Researcher: The target is a DUF4440 domain-containing protein from Gammaproteobacteria: MKRLQISSLFVALAVAGSVHADTAQSVAAMSAARWNTALSHRRLDEILALYTGDAMLLRPDGEVSRSPAQIRAFWQGLMKQGEFAVDVVGAHSEKDDTIVVTTTFSEIKRIDTSSAGIRYQYDGVLYNVLQRQPDGSWKARIQRWSGPVKS

The starting design is a 70-residue minibinder: DRETLLELFDILMRAEENYYFFPPDPDDPDAGDYARFPGYAPNRPRTPEEFERYRRRMRRRFLRALDAEQ

The predicted pose of the binder on its target:
């Protein structure tokens, strides 16, 4: 009974002081989940919502997409080629409002009709600099896709 | 906001450099399955000197794009 009373006091104190920064790992997991949802839906508006309005995408060919229209065109072209997913490799904080997330970027292929979907060795890496937005969400402001250019 | 975007670009390039040369420990439970298989790029830099040339090339392209649209 004594520990329940202490636990109730700590719970009340925790509720009163429940303001804390998201961890880099938790932000990375939520970001990857949002990316995978948008990629699975294949909706360009959902993908673009994961970027800031002034985001810059460093494409695999070394060129830069720096406007929403250019980023949209890149994803529109890519999504015609296949289905894609990301997985978190690592994450760290640079500042209170800046988290770097490194993910794999893989094409999902379905080998035959009995397969649910299998990731393949068309792997690339996405480097994302995420910034906290006024609404508490995290969006990519600089992103680099470092991977093979498929022909 | 040019200076802020350049700072974020440098942060991103450091992350790419660290992933190539100091990848996550595959025995670390937080590293994930891909810690043993760094990202593949056919023309990826293989030495620090090659990475520095790559970084300079990427920086030139980034600045061109940044300065072309205000």
């Amino acid at each position: 009974m004594k520990r329940l009373q202490i636990s109730s006091l700590f719970v009340a104190l925790a509720v009163a002081g429940s303001v804390h920064a998201d961890t880099a790992q938790s932000v990375a997991a939520m970001s990857a989940a949002r990316w995978n949802t948008a990629l699975s839906h294949r909706r360009l508006d959902e993908i673009l919502a994961l970027y800031t309005g002034d985001a810059m995408l460093l494409r695999p060919d070394g060129e830069v997409s720096r406007s929403p229209a250019q980023i949209r065109a890149f994803w529109q072209g890519l999504m015609k080629q296949g289905e894609f997913a990301v997985d978190v490799v690592g994450a760290h904080s640079e500042k209170d409002d800046t988290i770097v997330v490194t993910t794999t970027f893989s094409e999902i292929k379905r080998i035959d009709t009995s397969s649910a979907g299998i990731r393949y060795q068309y792997d690339g890496v996405l480097y994302n600099v995420l910034q906290r937005q006024p609404d508490g969400s995290w969006k990519a402001r600089i992103q680099r896709w470092s991977g093979p250019v498929k022909s | 906001d040019r200076e802020t975007l350049l700072e974020l670009f440098d942060i991103l390039m450091r992350a790419e450099e660290n992933y190539y040369f100091f990848p996550p420990d595959p025995d670390d439970p937080d590293a994930g399955d891909y810690a043993r298989f760094p990202g593949y790029a056919p023309n990826r830099p293989r030495t620090p000197e090659e990475f520095e040339r790559y970084r300079r090339r990427m920086r030139r392209r980034f600045l061109r794009a940044l300065d072309a649209e205000q």

Where does it sit?

Modeller: Mostly across the target's strands. The binder's first helix lies over target Tyr127, Val129 and Ile142, and its third covers target Met56, Leu58 and Val64. Every structure and outcome here is computed rather than measured.

Researcher: Does a mutant with methionine in place of Asp1 and alanine in place of Phe62 outperform the start?

Modeller: No, it is predicted to underperform. Binder Phe62, in the third helix, rests against target Met56, Leu58 and Ile142, whereas alanine reaches only Met56. Met1 also forfeits a salt bridge to target Arg141, so either loss could contribute.

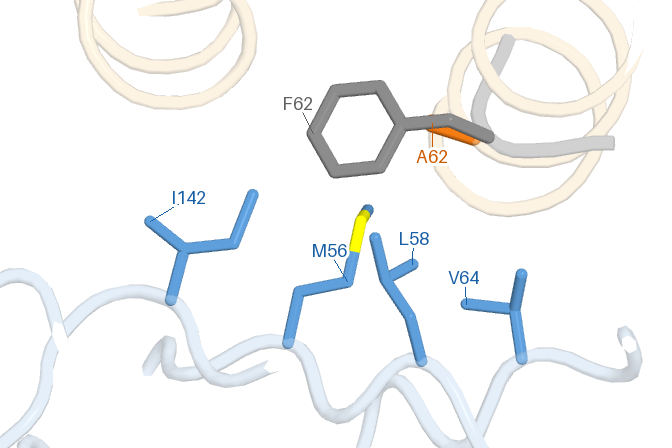
Alanine in place of Phe62 near target Met56, Leu58 and Ile142, with the old side chain gray, the new one orange and target residues blue. The close-ups each come from a single predicted structure, whose polar contacts are dashed; a bond that most other predictions lack is treated as absent in the text.

Researcher: Does binding improve with glutamate in place of Asp1 and lysine in place of Ala15?

Modeller: No, predicted binding is on a par. Lys15 extends from the first helix to target His92, Val100 and Tyr127. Glu1 loses the Arg141 bridge, which hints that the missing phenylalanine matters more in the previous mutant.

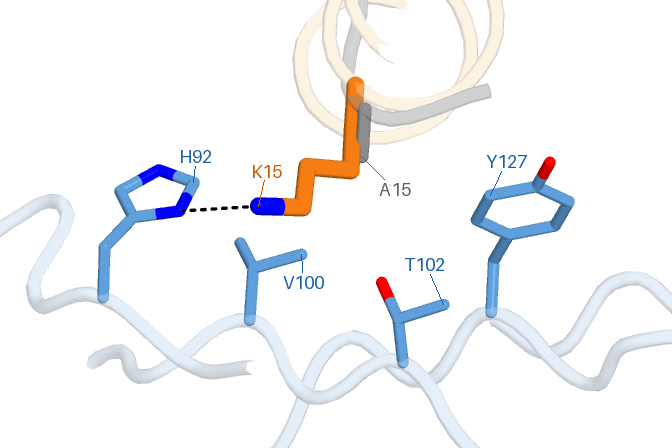
Lysine in place of Ala15, beside target His92, Val100 and Tyr127.

Researcher: Does it bind better with aspartate in place of Glu7 and lysine in place of Glu16?

Modeller: About the same, by prediction. The shorter Asp7 loses a salt bridge to target Lys95. Lys16 keeps glutamate's contact with target Tyr127 and hydrogen bond to Ser146, though it brings a positive charge near Arg144. Neither acid looks essential.

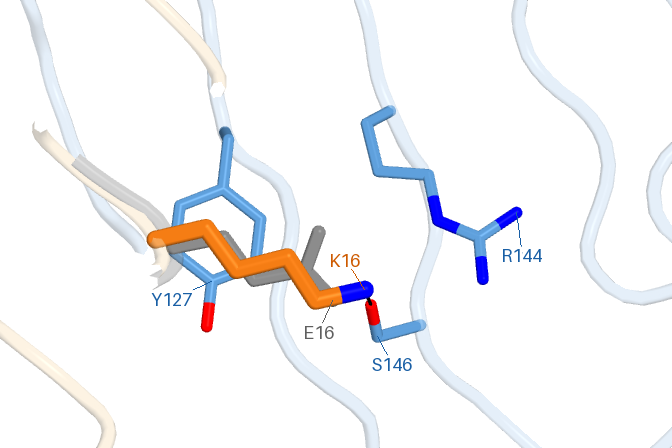
Lysine in place of Glu16, with target Tyr127, Arg144 and Ser146.

Researcher: Is binding more or less avid with alanine in place of Tyr19 and lysine in place of Tyr40?

Modeller: Equally avid in the model. Ala19 retains target Tyr127 but loses Val125, and Lys40, in a loop, leaves target Pro148. Both rings appear dispensable.

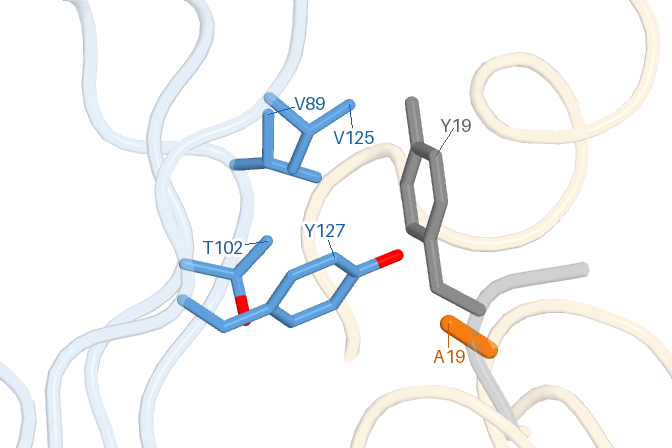
Alanine in place of Tyr19, near target Val125 and Tyr127.

Researcher: Is affinity lost with glutamine in place of Leu8 and aspartate in place of Glu16?

Modeller: Yes, predicted affinity falls sharply. Binder Leu8 nestles among target Val129, Gln131, Arg141 and Ile142. Glutamine hydrogen-bonds to Arg141 but loses Gln131 and puts a polar amide against greasy side chains, a plausible cost. Asp16 may contribute too: it trades the Ser146 bond for bonds to target Tyr127 and Arg144.

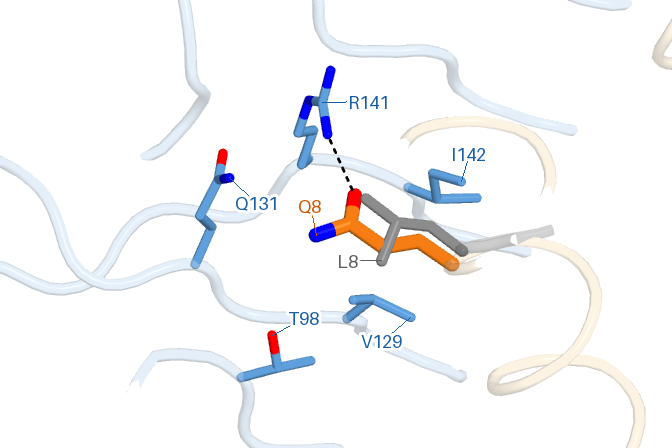
Glutamine in place of Leu8, among target Val129, Gln131, Arg141 and Ile142.

Researcher: How would binding shift with serine in place of Glu7 and phenylalanine in place of Tyr54?

Modeller: It would probably not shift, the prediction says. Ser7 cannot form the Lys95 bridge, and Phe54 lacks the hydroxyl that bonds to target Arg144. These polar links may add little because water competes for them.

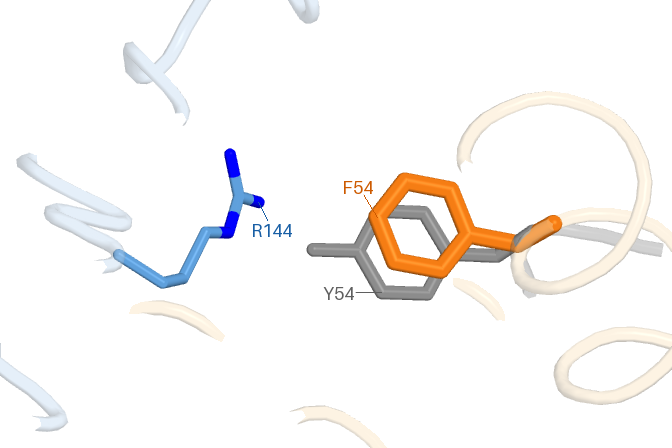
Phenylalanine in place of Tyr54, beside target Arg144.

Researcher: Does alanine in place of Leu12, with valine in place of Phe37, outperform the parent sequence?

Modeller: Yes, it is predicted to, and this mutant becomes the parent sequence. Binder Leu12 presses against target Tyr127, Val129 and Ile142 through Arg144, while alanine only grazes that patch. Binder Ile11 now reaches Val129, so less bulk may let the helix settle. Neither residue at loop position 37 holds a steady contact here, and the edits' shares cannot be separated.

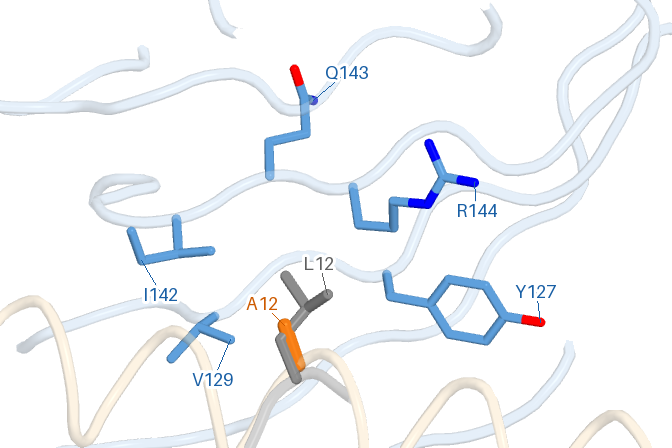
Alanine in place of Leu12, facing target Tyr127, Val129, Ile142 and Arg144.

Researcher: Is binding improved by isoleucine in place of Tyr34 and aspartate in place of Leu66?

Modeller: No, predicted binding declines. Ile34, in the second helix, exchanges target Thr104 for Val89 and Tyr122. Asp66 gains a salt bridge to target Arg66 but abandons Met56, and binder Phe62 loses target Leu58. The new charge pair may not repay that lost hydrophobic cover.

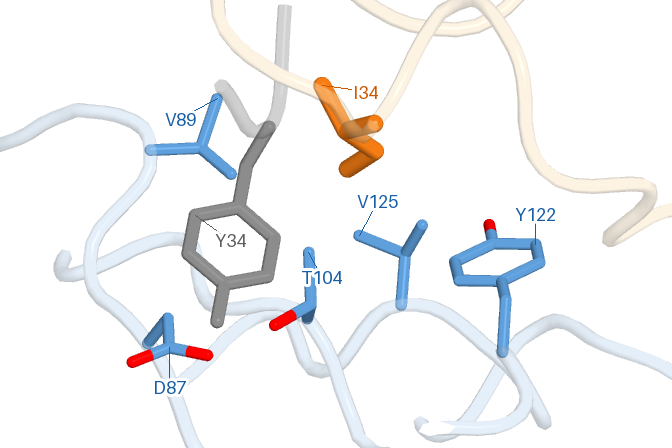
Isoleucine in place of Tyr34, near target Val89, Thr104 and Tyr122.

Researcher: Does it bind better with isoleucine in place of Ala41 and leucine in place of Met58?

Modeller: Yes, better in the model, and both edits join the parent sequence. Ile41 brushes target Tyr122, Val125, Ser146 and Gly147, where alanine has no steady partner. The binder's new Leu58 gives up methionine's contact with target Leu58 and only skims Gly62 and Arg144. Such light contacts do not explain the gain.

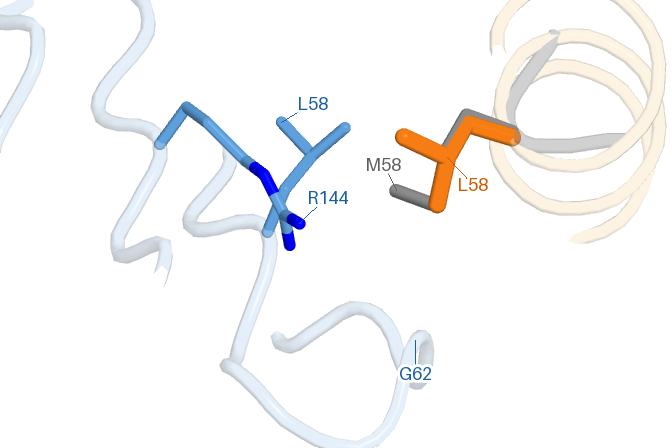
Leucine in place of binder Met58, with target Leu58, Gly62 and Arg144.

Researcher: More or less avid with isoleucine in place of Tyr19 and glycine in place of Glu69?

Modeller: Equally avid, as computed. Ile19 keeps target Tyr127 and swaps Val89 and Val125 for Thr102. Gly69, near the binder's end, almost loses touch with target Arg66. Both positions seem forgiving.

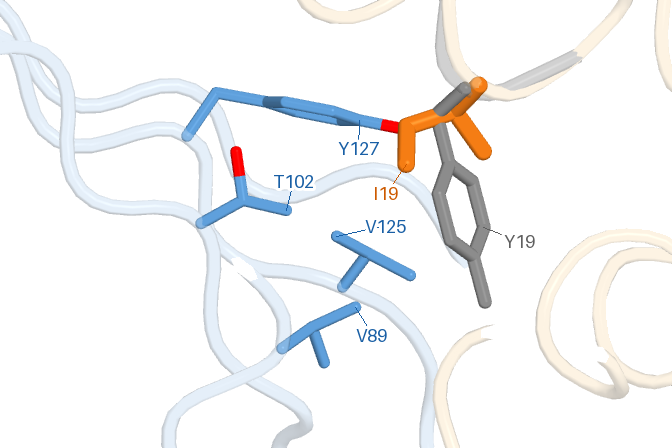
Isoleucine in place of Tyr19, near target Val89, Thr102, Val125 and Tyr127.

Researcher: Does isoleucine in place of Leu8, with leucine in place of Ala65, cost affinity?

Modeller: Yes, a large loss is predicted. Ile8 is still greasy but branches nearer the backbone and misses target Gln131. Leu65 keeps alanine's contacts with target Val64 and Arg66, yet binder Leu5, Phe62 and Leu66 each lose one. Either change of shape could unsettle the fit.

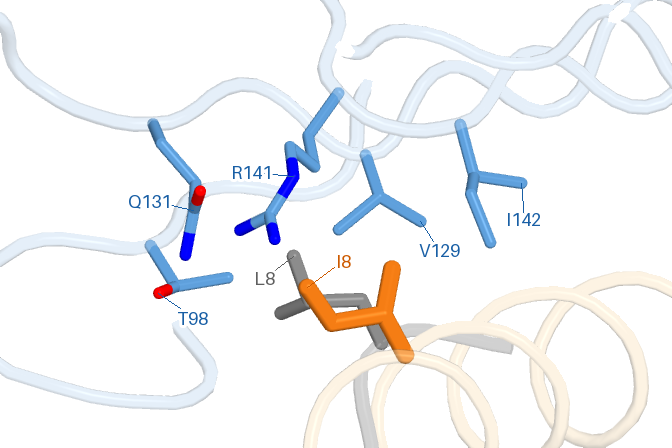
Isoleucine in place of Leu8, among target Val129, Gln131, Arg141 and Ile142.

Researcher: What shift comes with valine in place of Ala15 and phenylalanine in place of Glu16?

Modeller: Binding is expected to weaken greatly. Val15 adds target His92 and Val100, but Phe16 can form neither the Ser146 hydrogen bond nor the Arg144 salt bridge that glutamate makes in this parent sequence. Binder Ile11, Tyr19 and Tyr20 also lose contacts. Since lysine is tolerated at each position, branching at 15 or a nonpolar ring at 16 seems likelier to blame than length.

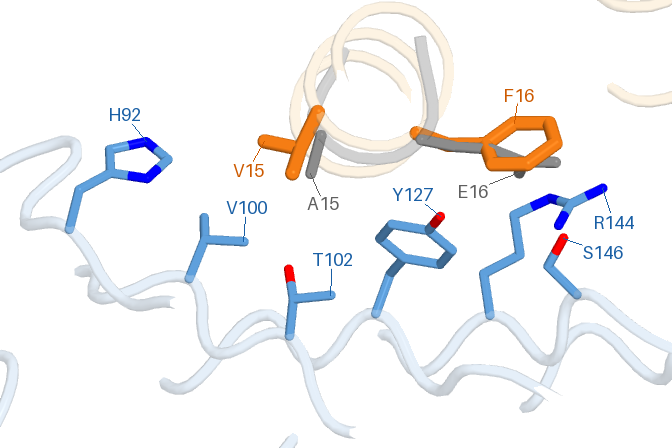
Valine in place of Ala15 and phenylalanine in place of Glu16, with target His92, Val100, Tyr127, Arg144 and Ser146.

Researcher: Does phenylalanine in place of Tyr40, with lysine in place of Arg61, beat the parent sequence?

Modeller: No, predicted performance is level. Phe40 leans on target Tyr122 instead of making a backbone hydrogen bond. Lys61 keeps one of arginine's two bonds to the target backbone, at Asp61, and adds a salt bridge to Glu63, perhaps an even trade.

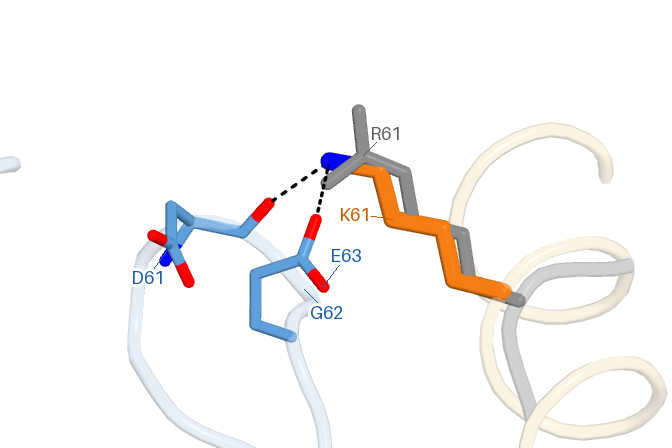
Lysine in place of Arg61, beside target Asp61, Gly62 and Glu63.

Researcher: Has binding improved with lysine in place of Glu7 and phenylalanine in place of Leu8?

Modeller: No, it declines in the model. Phe8 keeps all of leucine's partners and adds target Thr98, but the ring may fit less comfortably. Losing the bridge at position 7 is tolerated in other mutants, although Lys7 could also repel target Lys95.

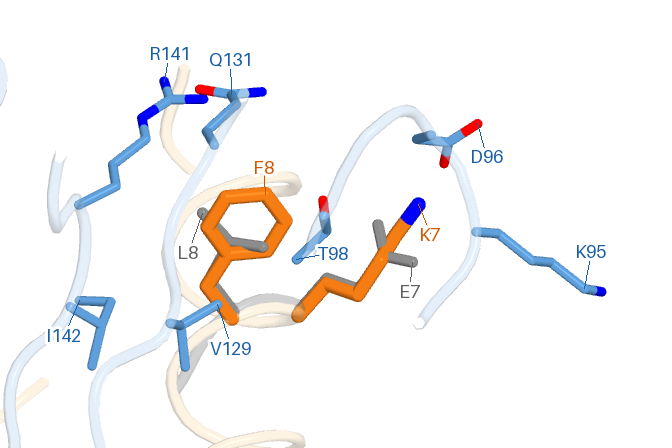
Lysine in place of Glu7 and phenylalanine in place of Leu8, with target Lys95, Thr98, Val129 and Ile142.

Researcher: Is it better with phenylalanine in place of both Tyr19 and Val37?

Modeller: No, about the same is predicted. Phe19 keeps target Val89, Val125 and Tyr127, so the hydroxyl seems unnecessary. Val37 touches target Val89 and Thr104 in this parent sequence, and Phe37 substitutes Tyr122 for Val89.

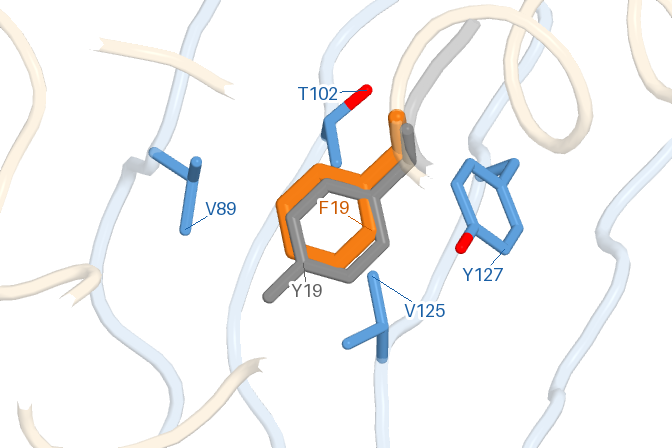
Phenylalanine in place of Tyr19, near target Val89, Val125 and Tyr127.

Researcher: More or less avid with serine in place of Asp33 and histidine in place of Ala65?

Modeller: Less avid, by prediction. Binder position 33 has no steady contact either way. His65 retains target Val64 and Arg66, but the binder shifts and its Tyr20 loses the bond to target Ser146. Together with the leucine mutant, this suggests little room at 65.

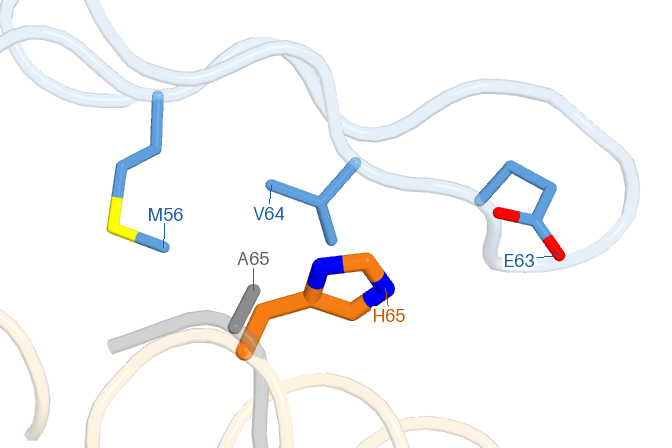
Histidine in place of Ala65, near target Met56, Glu63 and Val64.

Researcher: Is affinity lost with phenylalanine in place of both Tyr34 and Val37?

Modeller: No, predicted affinity is preserved. Phe34 still meets target Val89, while Phe37 has no lasting contact. The tolerance at 37 hints that Ala12 drives the earlier gain.

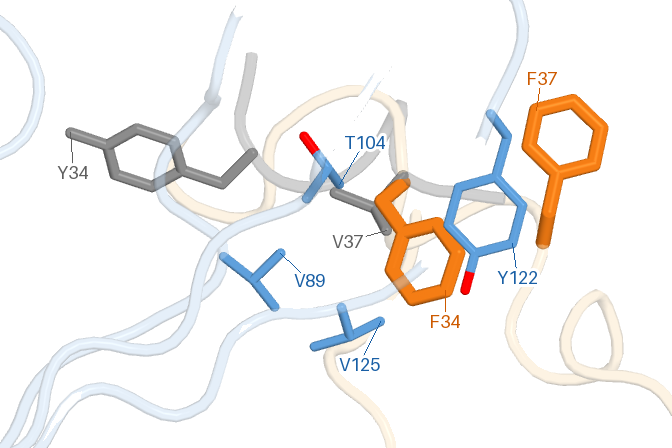
Phenylalanine in place of Tyr34 and Val37, with the old binder laid onto the new pose near target Val89, Thr104 and Tyr122.

Researcher: Which design is best overall?

Modeller: The one carrying Ala12, Val37, Ile41 and Leu58, which has a confidently modelled interface and is predicted to bind better than the start: DRETLLELFDIAMRAEENYYFFPPDPDDPDAGDYARVPGYIPNRPRTPEEFERYRRRLRRRFLRALDAEQ

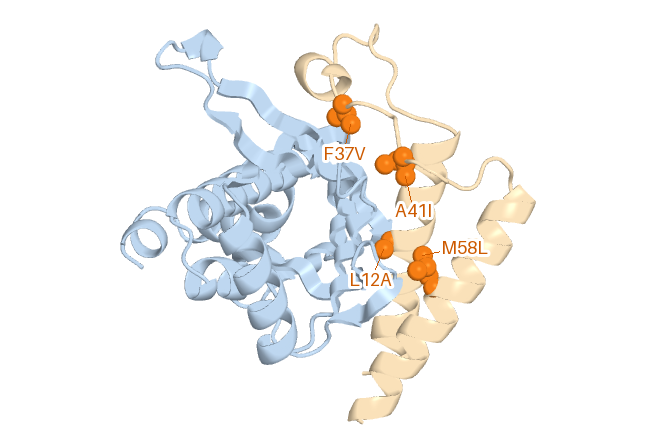
The final complex, with the target pale blue, the binder pale orange and side chains that differ from the start as orange spheres.

Researcher: What does this target want from a binder?

Modeller: With the caveat that every edit comes paired, the predictions favor two hydrophobic anchors: binder Leu8 against target Val129 and Ile142, and binder Phe62 with Leu66 over the patch around target Met56. They favor small residues at binder positions 12 and 65, a long polar side chain at 16 reaching target Ser146, and the pairing of Ile41 with Leu58. Binder positions 19, 37 and 40 are permissive, and the salt bridges from 1 and 7 look optional. They argue against replacing Leu8, shrinking Phe62, charging position 66, enlarging Ala65 or combining Val15 with Phe16.